# Side-chain chemistry in a minibinder for a penicillinase repressor

A binder for this site on the penicillinase repressor of Pedobacter sp. BMA must cover nonpolar helical surface while accommodating the lysines and glutamates around it. Burying a hydrophobic group is generally favorable, but stripping water from an unpaired charge is costly.

Target sequence: MLKNKFNRIEMQILEALWIQENLLSRDILENVNSSKIAYSTLSMSLRLLENKGFISHRKVNNAFHYYAILKKEDYLVSLIKGILDGHFSSNQDELINYIH

Starting binder, 67 residues in three helices: MSLREIVEAIQDIGENFPTASKEEKLKGLNILIEIAKEQYKKGYISEKYKELLISDTKEKIKEIENQ

A model of the two together, with the target as the first chain:
């Protein structure tokens, strides 16, 4: 249910990877830096998204390049289906993202 | 509408849905149908997903209308 609710930083990461499929974490940071986050906060968010299976990486020239596993259309469908199935809630996951 | 605006609209409907009145629920469900149609027109979801979402949402509308 709540695993398809992303905080602001997670959503910005996914949006960047839906536009461009192979980004270094540094490039992702530039895409999300309107939120003024530290690199360590970005690295944590990337690790969490990867552990949940929504993104992955590959090593190219000794650097990690990230790409989205979760497709944009699947995400939008999951949001709507969550509402229809009675599994949509926003409040509990926001506390997890507050520590950033 | 940008992707962010569409996601926020869906999230607002979902956050309010459990406590919404019957009329508010029906209004939100009709907005979801319009979102699915528009996302298909823009090429962001497939025809298969559009048809599934609309069918499932119309079934939910009928359930609520019968309450």
């Amino acid at each position: 249910m709540l695993k398809n609710k992303f905080n602001r930083i997670e959503m910005q990461i996914l949006e960047a990877l839906w536009i461009q499929e192979n980004l270094l974490s540094r490039d992702i940071l530039e895409n999300v830096n309107s939120s003024k986050i530290a690199y360590s906060t970005l690295s944590m968010s990337l690790r969490l998204l990867e552990n949940k299976g929504f993104i992955s990486h590959r090593k190219v020239n000794n650097a990690f390049h990230y790409y989205a596993i979760l497709k944009k259309e699947d995400y939008l469908v999951s949001l709507i289906k969550g509402i229809l199935d009675g599994h949509f809630s926003s409040n509990q996951d926001e506390l997890i993202n507050y520590i950033h | 509408m940008s992707l962010r605006e569409i996601v926020e609209a869906i999230q607002d409907i979902g956050e309010n849905f459990p406590t919404a009145s019957k009329e508010e629920k029906l209004k939100g469900l009709n907005i979801l149908i319009e979102i699915a149609k528009e996302q298909y027109k823009k090429g962001y979801i497939s025809e298969k997903y559009k048809e599934l979402l609309i069918s499932d949402t119309k079934e939910k509308i009928k359930e609520i209308e019968n309450q």

Initially, binder helices 1 and 2 meet a hydrophobic patch that includes target L79, I80 and I83, while helix 3 runs past target V77, K81 and L84. Each step modifies the parent sequence, meaning the best design so far. All structures and binding outcomes here are computed, and none is measured.

## 1. Q11F/E34A

Q11F/E34A sends predicted binding sharply downward. Binder Q11, on helix 1, rests against target F88, whereas E34, on helix 2, has no lasting contact. The variant cannot be placed reliably on the target, so neither change can be singled out.

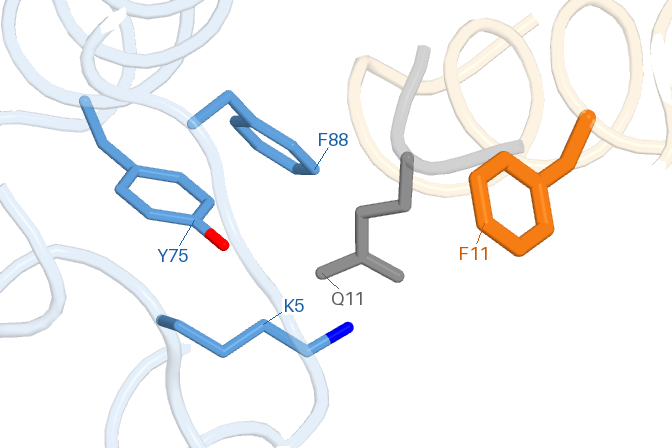
Q11F overlaid on the parent's pose near target K5, Y75 and F88, with the old side chain gray, the new one orange and target residues blue. Each close-up shows one of several predicted models, with close polar atoms joined by dashes; the discussion ignores those that don't recur across predictions.

## 2. Q11F/Y44W/I45V

With Q11F/Y44W/I45V, the binder likely ranks above the parent sequence. Binder F11 keeps the contact with target F88 and adds N4, K5 and L79, plausibly because a ring offers more nonpolar surface than an amide. In the binder's loop, W44 settles against target K72, which tyrosine only grazed, while V45 loosens the contact with target E73. All three changes carry forward with shared credit, and F11's presence here casts suspicion on E34A in step 1.

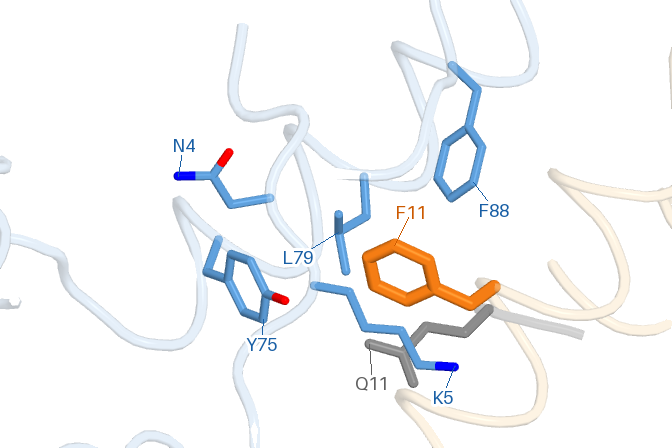
Q11F with target N4, K5, Y75, L79 and F88.

## 3. W44Y/L53Y

The binding outlook for W44Y/L53Y is strongly negative, with no dependable pose. Binder position 44 merely regains its starting residue, making L53Y the likelier cause. In the parent, this helix 3 leucine lies against target V77 and I80, where a large ring with a hydroxyl may fit poorly.

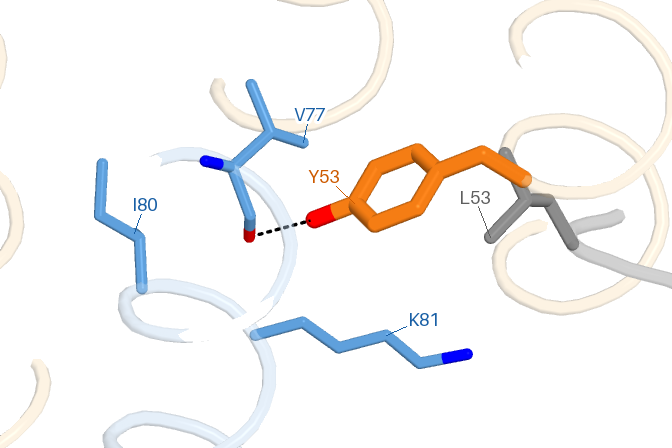
L53Y with target V77, I80 and K81.

## 4. L29P/W44M/D56R

By the model's reckoning, L29P/W44M/D56R is a far weaker binder than the parent sequence, and its placement is uncertain. Proline could disrupt helix 2, methionine removes the ring lying against target K72, and arginine puts a positive charge where binder D56 pairs with target K81. Any of these could contribute.

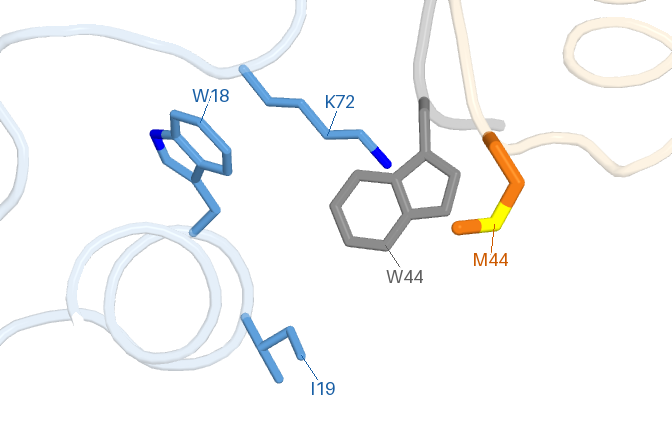
W44M overlaid on the parent's pose near target W18, I19 and K72.

## 5. E15Y/L52W

With E15Y/L52W, predicted binding weakens greatly and no clear pose emerges. In the parent, binder E15 only skirts target K5, F88 and S90, and binder L52 only brushes target K81. Such marginal contacts do not explain the loss.

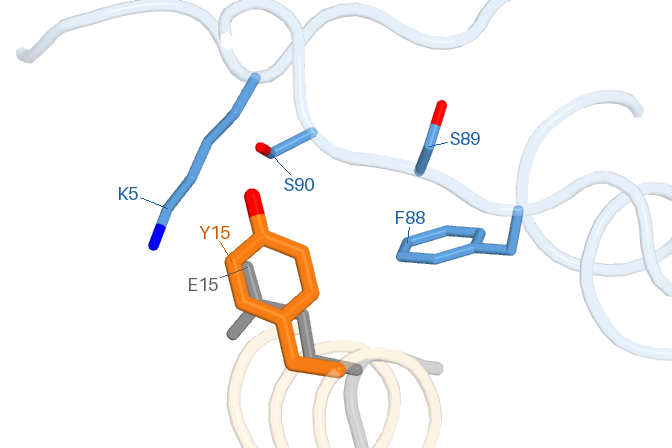
E15Y overlaid on the parent's pose near target K5, F88, S89 and S90.

## 6. Q39H/D56E

Predicted binding after Q39H/D56E is much reduced, and the complex is poorly defined. Binder Q39, on helix 2, hydrogen-bonds to target K72 and touches L76, and a rigid imidazole may not suit that space. D56E keeps the charge facing target K81 but lengthens the side chain. The two effects cannot be separated here.

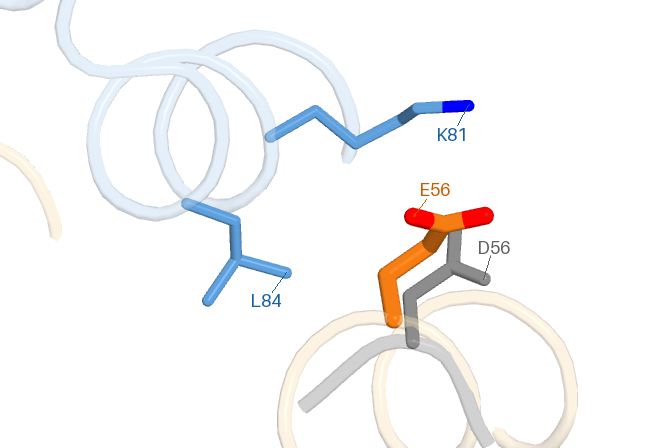
D56E overlaid on the parent's pose near target K81 and L84.

## 7. R4E/D56E

R4E/D56E moves predicted binding steeply downward, again without a trustworthy pose. Binder R4, on helix 1, has no persistent target contact, although reversing its charge could alter the local electrostatics. D56E is shared with step 6, but neither step tests it alone.

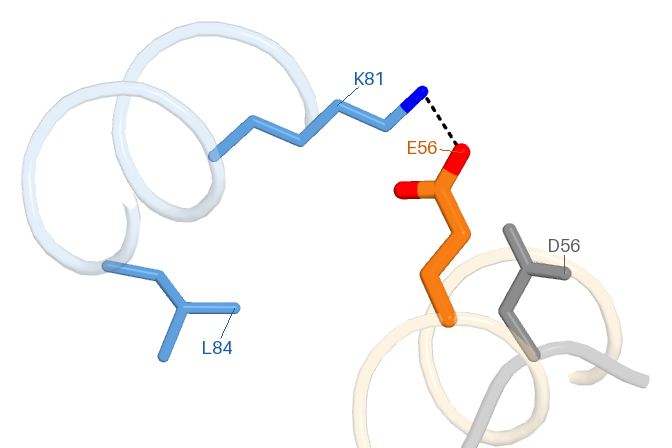
D56E with target K81 and L84.

## 8. L32F/T57F

With L32F/T57F, the binder likely ranks far below the parent sequence and has no well-defined placement. Binder L32 ordinarily meets target I80 and I83, and binder T57 meets target L84. Phenylalanine matches their nonpolar character, but two added rings may crowd the helices.

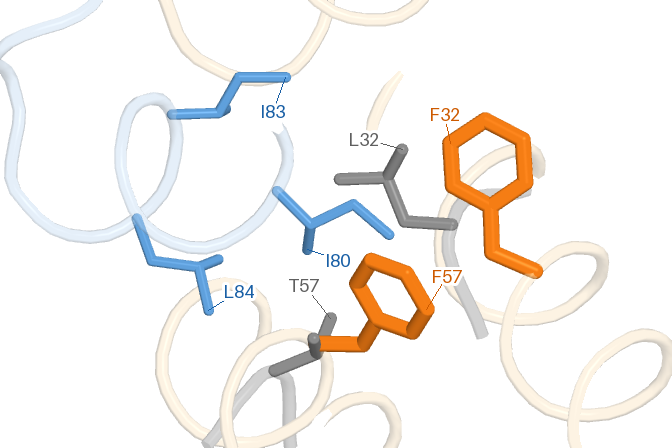
L32F and T57F overlaid on the parent's pose near target I80, I83 and L84.

## 9. L3Y/K60R

For L3Y/K60R, the binding outlook is very unfavorable, and the pose is unresolved. Binder L3, at the start of helix 1, nestles among target M11, E15, W18 and K72, where tyrosine may be too large. K60R retains the charge of a helix 3 residue touching target L84, but cannot be cleared of blame.

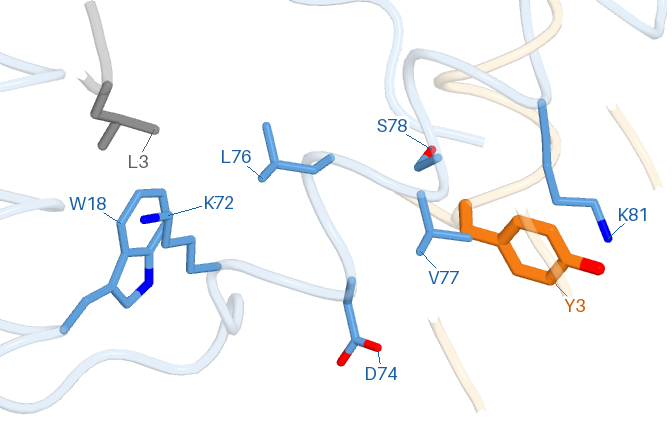
L3Y overlaid on the parent's pose near target residues including W18, K72 and L76.

## 10. I10W/L53V

The model makes I10W/L53V a much weaker binder than the parent sequence and cannot position it reliably. Binder I10 contacts target L79 and I80, and binder L53 contacts target V77 and I80. Enlarging one while shortening the other may spoil the fit around I80 from both sides.

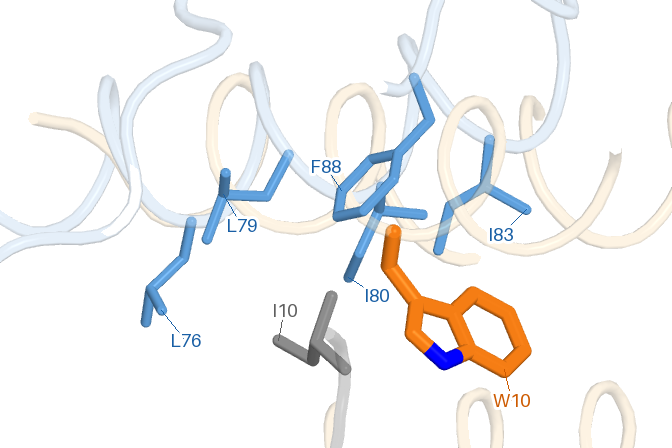
I10W overlaid on the parent's pose near target L76, L79, I80, I83 and F88.

## 11. F11V/L53W/D56F

With F11V/L53W/D56F, modelled binding falls markedly. Binder V11 retains only target K5 from the phenylalanine's contacts. Binder W53 keeps target I80 but trades V77 for L76, and F56 gives up the salt bridge to target K81 to lie against N91 and L95. The new nonpolar contacts apparently do not repay these losses.

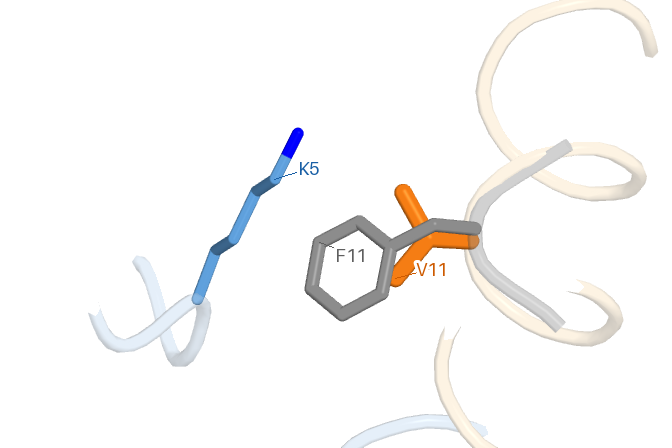
F11V near target K5, with the old binder overlaid on the new pose.

## 12. L29I/V45M/K60R

Binding after L29I/V45M/K60R is predicted to be greatly reduced, with no settled pose. In the parent, binder L29 lightly touches target L84, V45 grazes target E73 and L76, and K60 rests on target L84. These contacts offer no clear explanation. K60R recurs from step 9, again in company.

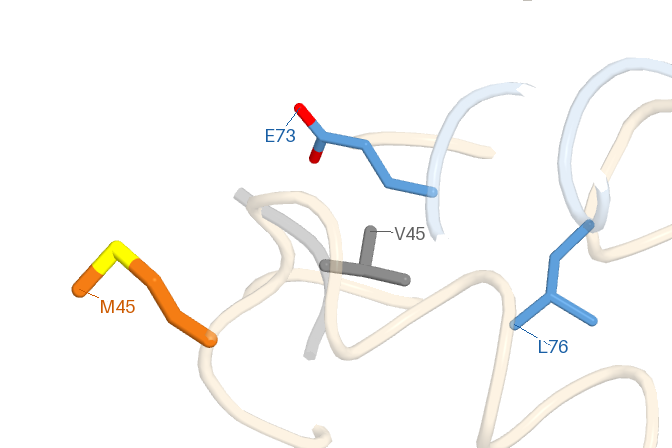
V45M overlaid on the parent's pose near target E73 and L76.

## 13. W44Q/K60L

For W44Q/K60L, predicted binding drops sharply. Binder Q44 hydrogen-bonds to target K72 in place of the ring contact, and L60 still meets target L84. The pose shifts, however, separating binder F11, F17 and Q39 from target K5, I83 and L76, respectively. The hydrogen bond seems insufficient compensation.

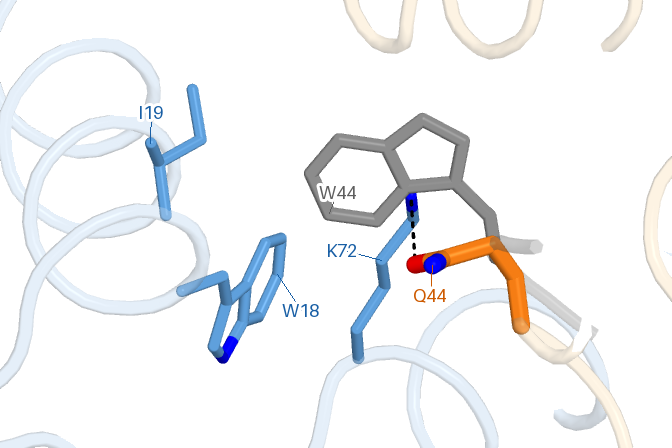
W44Q with target W18, I19 and K72.

## 14. Q39N/T57S

With Q39N/T57S, the binder likely outranks the parent sequence. Both side chains shrink: binder N39 loses the hydrogen bond to target K72 and only brushes L76 and I80, while S57 largely withdraws from target L84. Binder Y49 and K60 also lose contacts, with target D74 and L84. Yet binder L3, W44 and V45 all gain contact with target L76, suggesting closer seating around that leucine. Both changes carry forward.

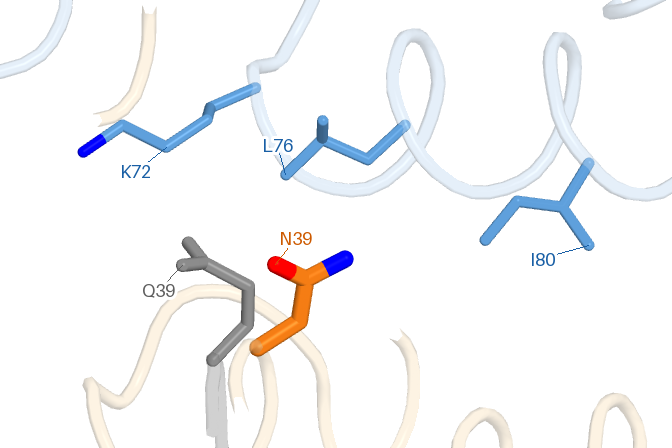
Q39N with target K72, L76 and I80.

## 15. I10L/W44E/S57F

The outlook for I10L/W44E/S57F is a large loss of binding. Binder L10 adds target I83, F57 reaches target I80 and L84, and E44 forms a salt bridge with target K72. Against these gains, binder positions 44 and 45 release target L76, and binder L32 leaves target I80. An exposed ion pair may be a poor substitute for tryptophan's broad surface, although the changes are confounded.

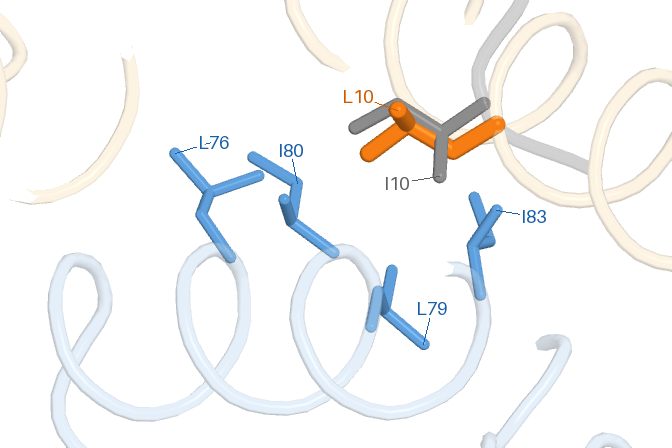
I10L with target L76, L79, I80 and I83.

## 16. L3V/D56E

By the model's reckoning, L3V/D56E binds about as well as the parent sequence, which is retained. Binder V3 keeps target W18 and K72 but loses M11, E15 and L76, perhaps offset by a new backbone hydrogen bond between binder R4 and target E15. Binder E56 preserves the salt bridge to target K81, while approaching the like-charged D85. Its tolerance here points toward Q39H and R4E in steps 6 and 7, although the parent has since changed.

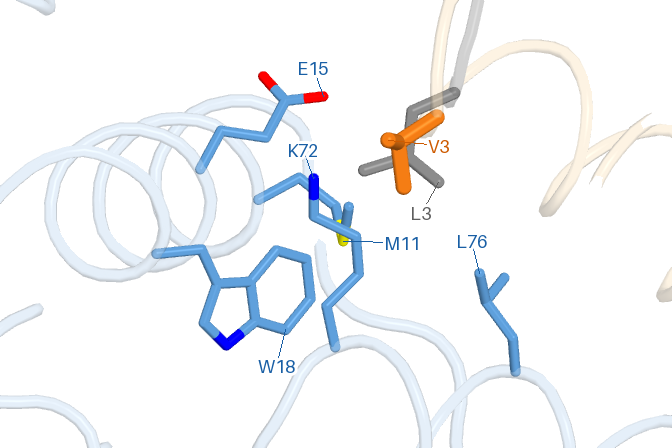
L3V with target M11, E15, W18, K72 and L76.

## 17. E15R/L32I

With E15R/L32I, computed binding weakens severely and the placement becomes uncertain. Binder E15 now touches target L2, and arginine would bring positive charge near target K5. Isoleucine at binder position 32 moves the branch toward the backbone, possibly disturbing the fit against target I80 and I83.

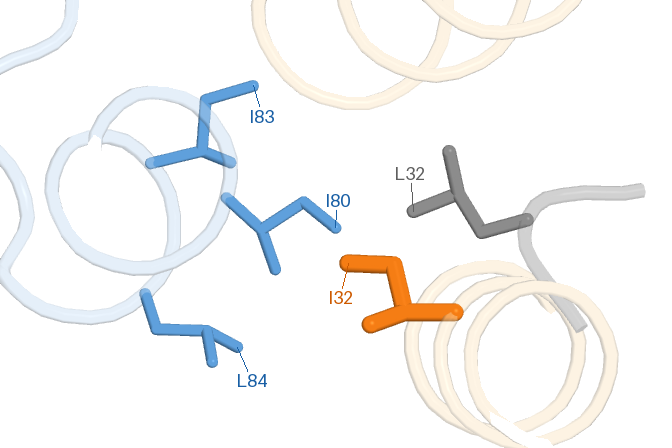
L32I with target I80, I83 and L84.

## 18. R4M/N39I

Predicted binding after R4M/N39I is improved. Binder R4 only grazed target R8 and E15, whereas M4 lies against target R8 and M11, plausibly adding nonpolar contact while removing repulsion between arginines. Binder I39 makes a firmer contact with target L76 than asparagine did, although binder L3 loses target K72. Both changes carry forward, their separate contributions unknown.

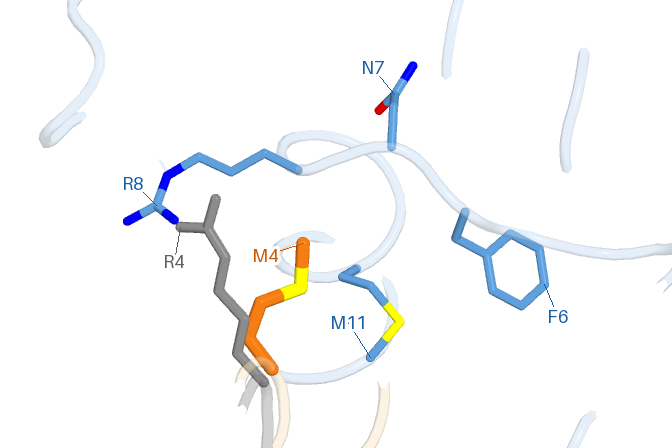
R4M with target F6, N7, R8 and M11.

## 19. E15D/Y49S/K62R

E15D/Y49S/K62R leaves predicted binding essentially level, and the parent sequence stays. The shorter binder D15 loses the salt bridge that E15 makes to target K5. On helix 3, S49 replaces tyrosine's contact with target E73 and V77 by a hydrogen bond to E73, which may compensate. Binder position 62 has no lasting contact in either form.

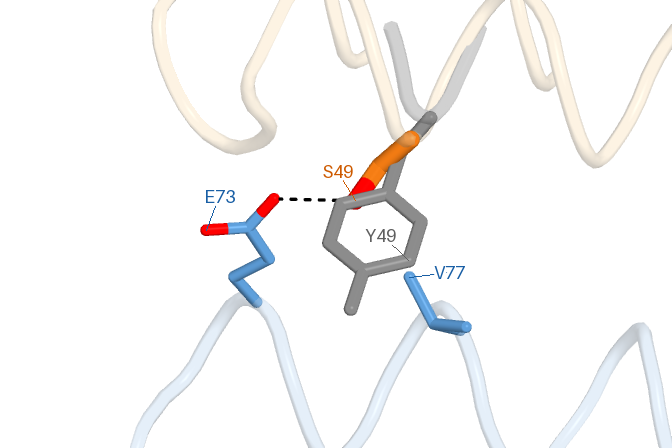
Y49S with target E73 and V77.

## The resulting design and the requirements of the site

The best design comes from step 18 and differs from the start by R4M/Q11F/Q39I/Y44W/I45V/T57S. It is predicted to bind far better, with a confidently modelled interface.

Final sequence: MSLMEIVEAIFDIGENFPTASKEEKLKGLNILIEIAKEIYKKGWVSEKYKELLISDSKEKIKEIENQ

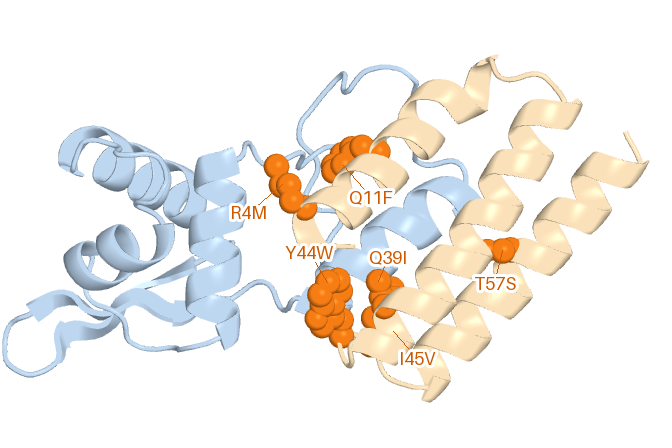
The final complex, with the target pale blue, the binder pale orange and side chains differing from the start as orange spheres.

The predictions favor medium-sized aliphatic side chains at the center of the interface. Binder I10, L32 and L53 surround target I80, binder I13 and F17 join L32 at target I83, and binder L3 and I39 meet target L76. Toward the edges, they favor broad or flexible nonpolar groups: binder F11 against target L2, K5 and L79, W44 against target K72 and L76, and M4 against target R8 and M11.

An acid at binder position 56 pairs with target K81, and the backbone of binder S46 hydrogen-bonds to target E73. A small residue suits binder position 57, while positions 15 and 49 allow some latitude.

Because every step combines changes, the cautions are inferences. The predictions disfavor aromatic bulk at binder positions 3, 10, 32, 53 and 57, loss of the acid at 56, and replacement of the rings at 11 and 44 by smaller or polar side chains.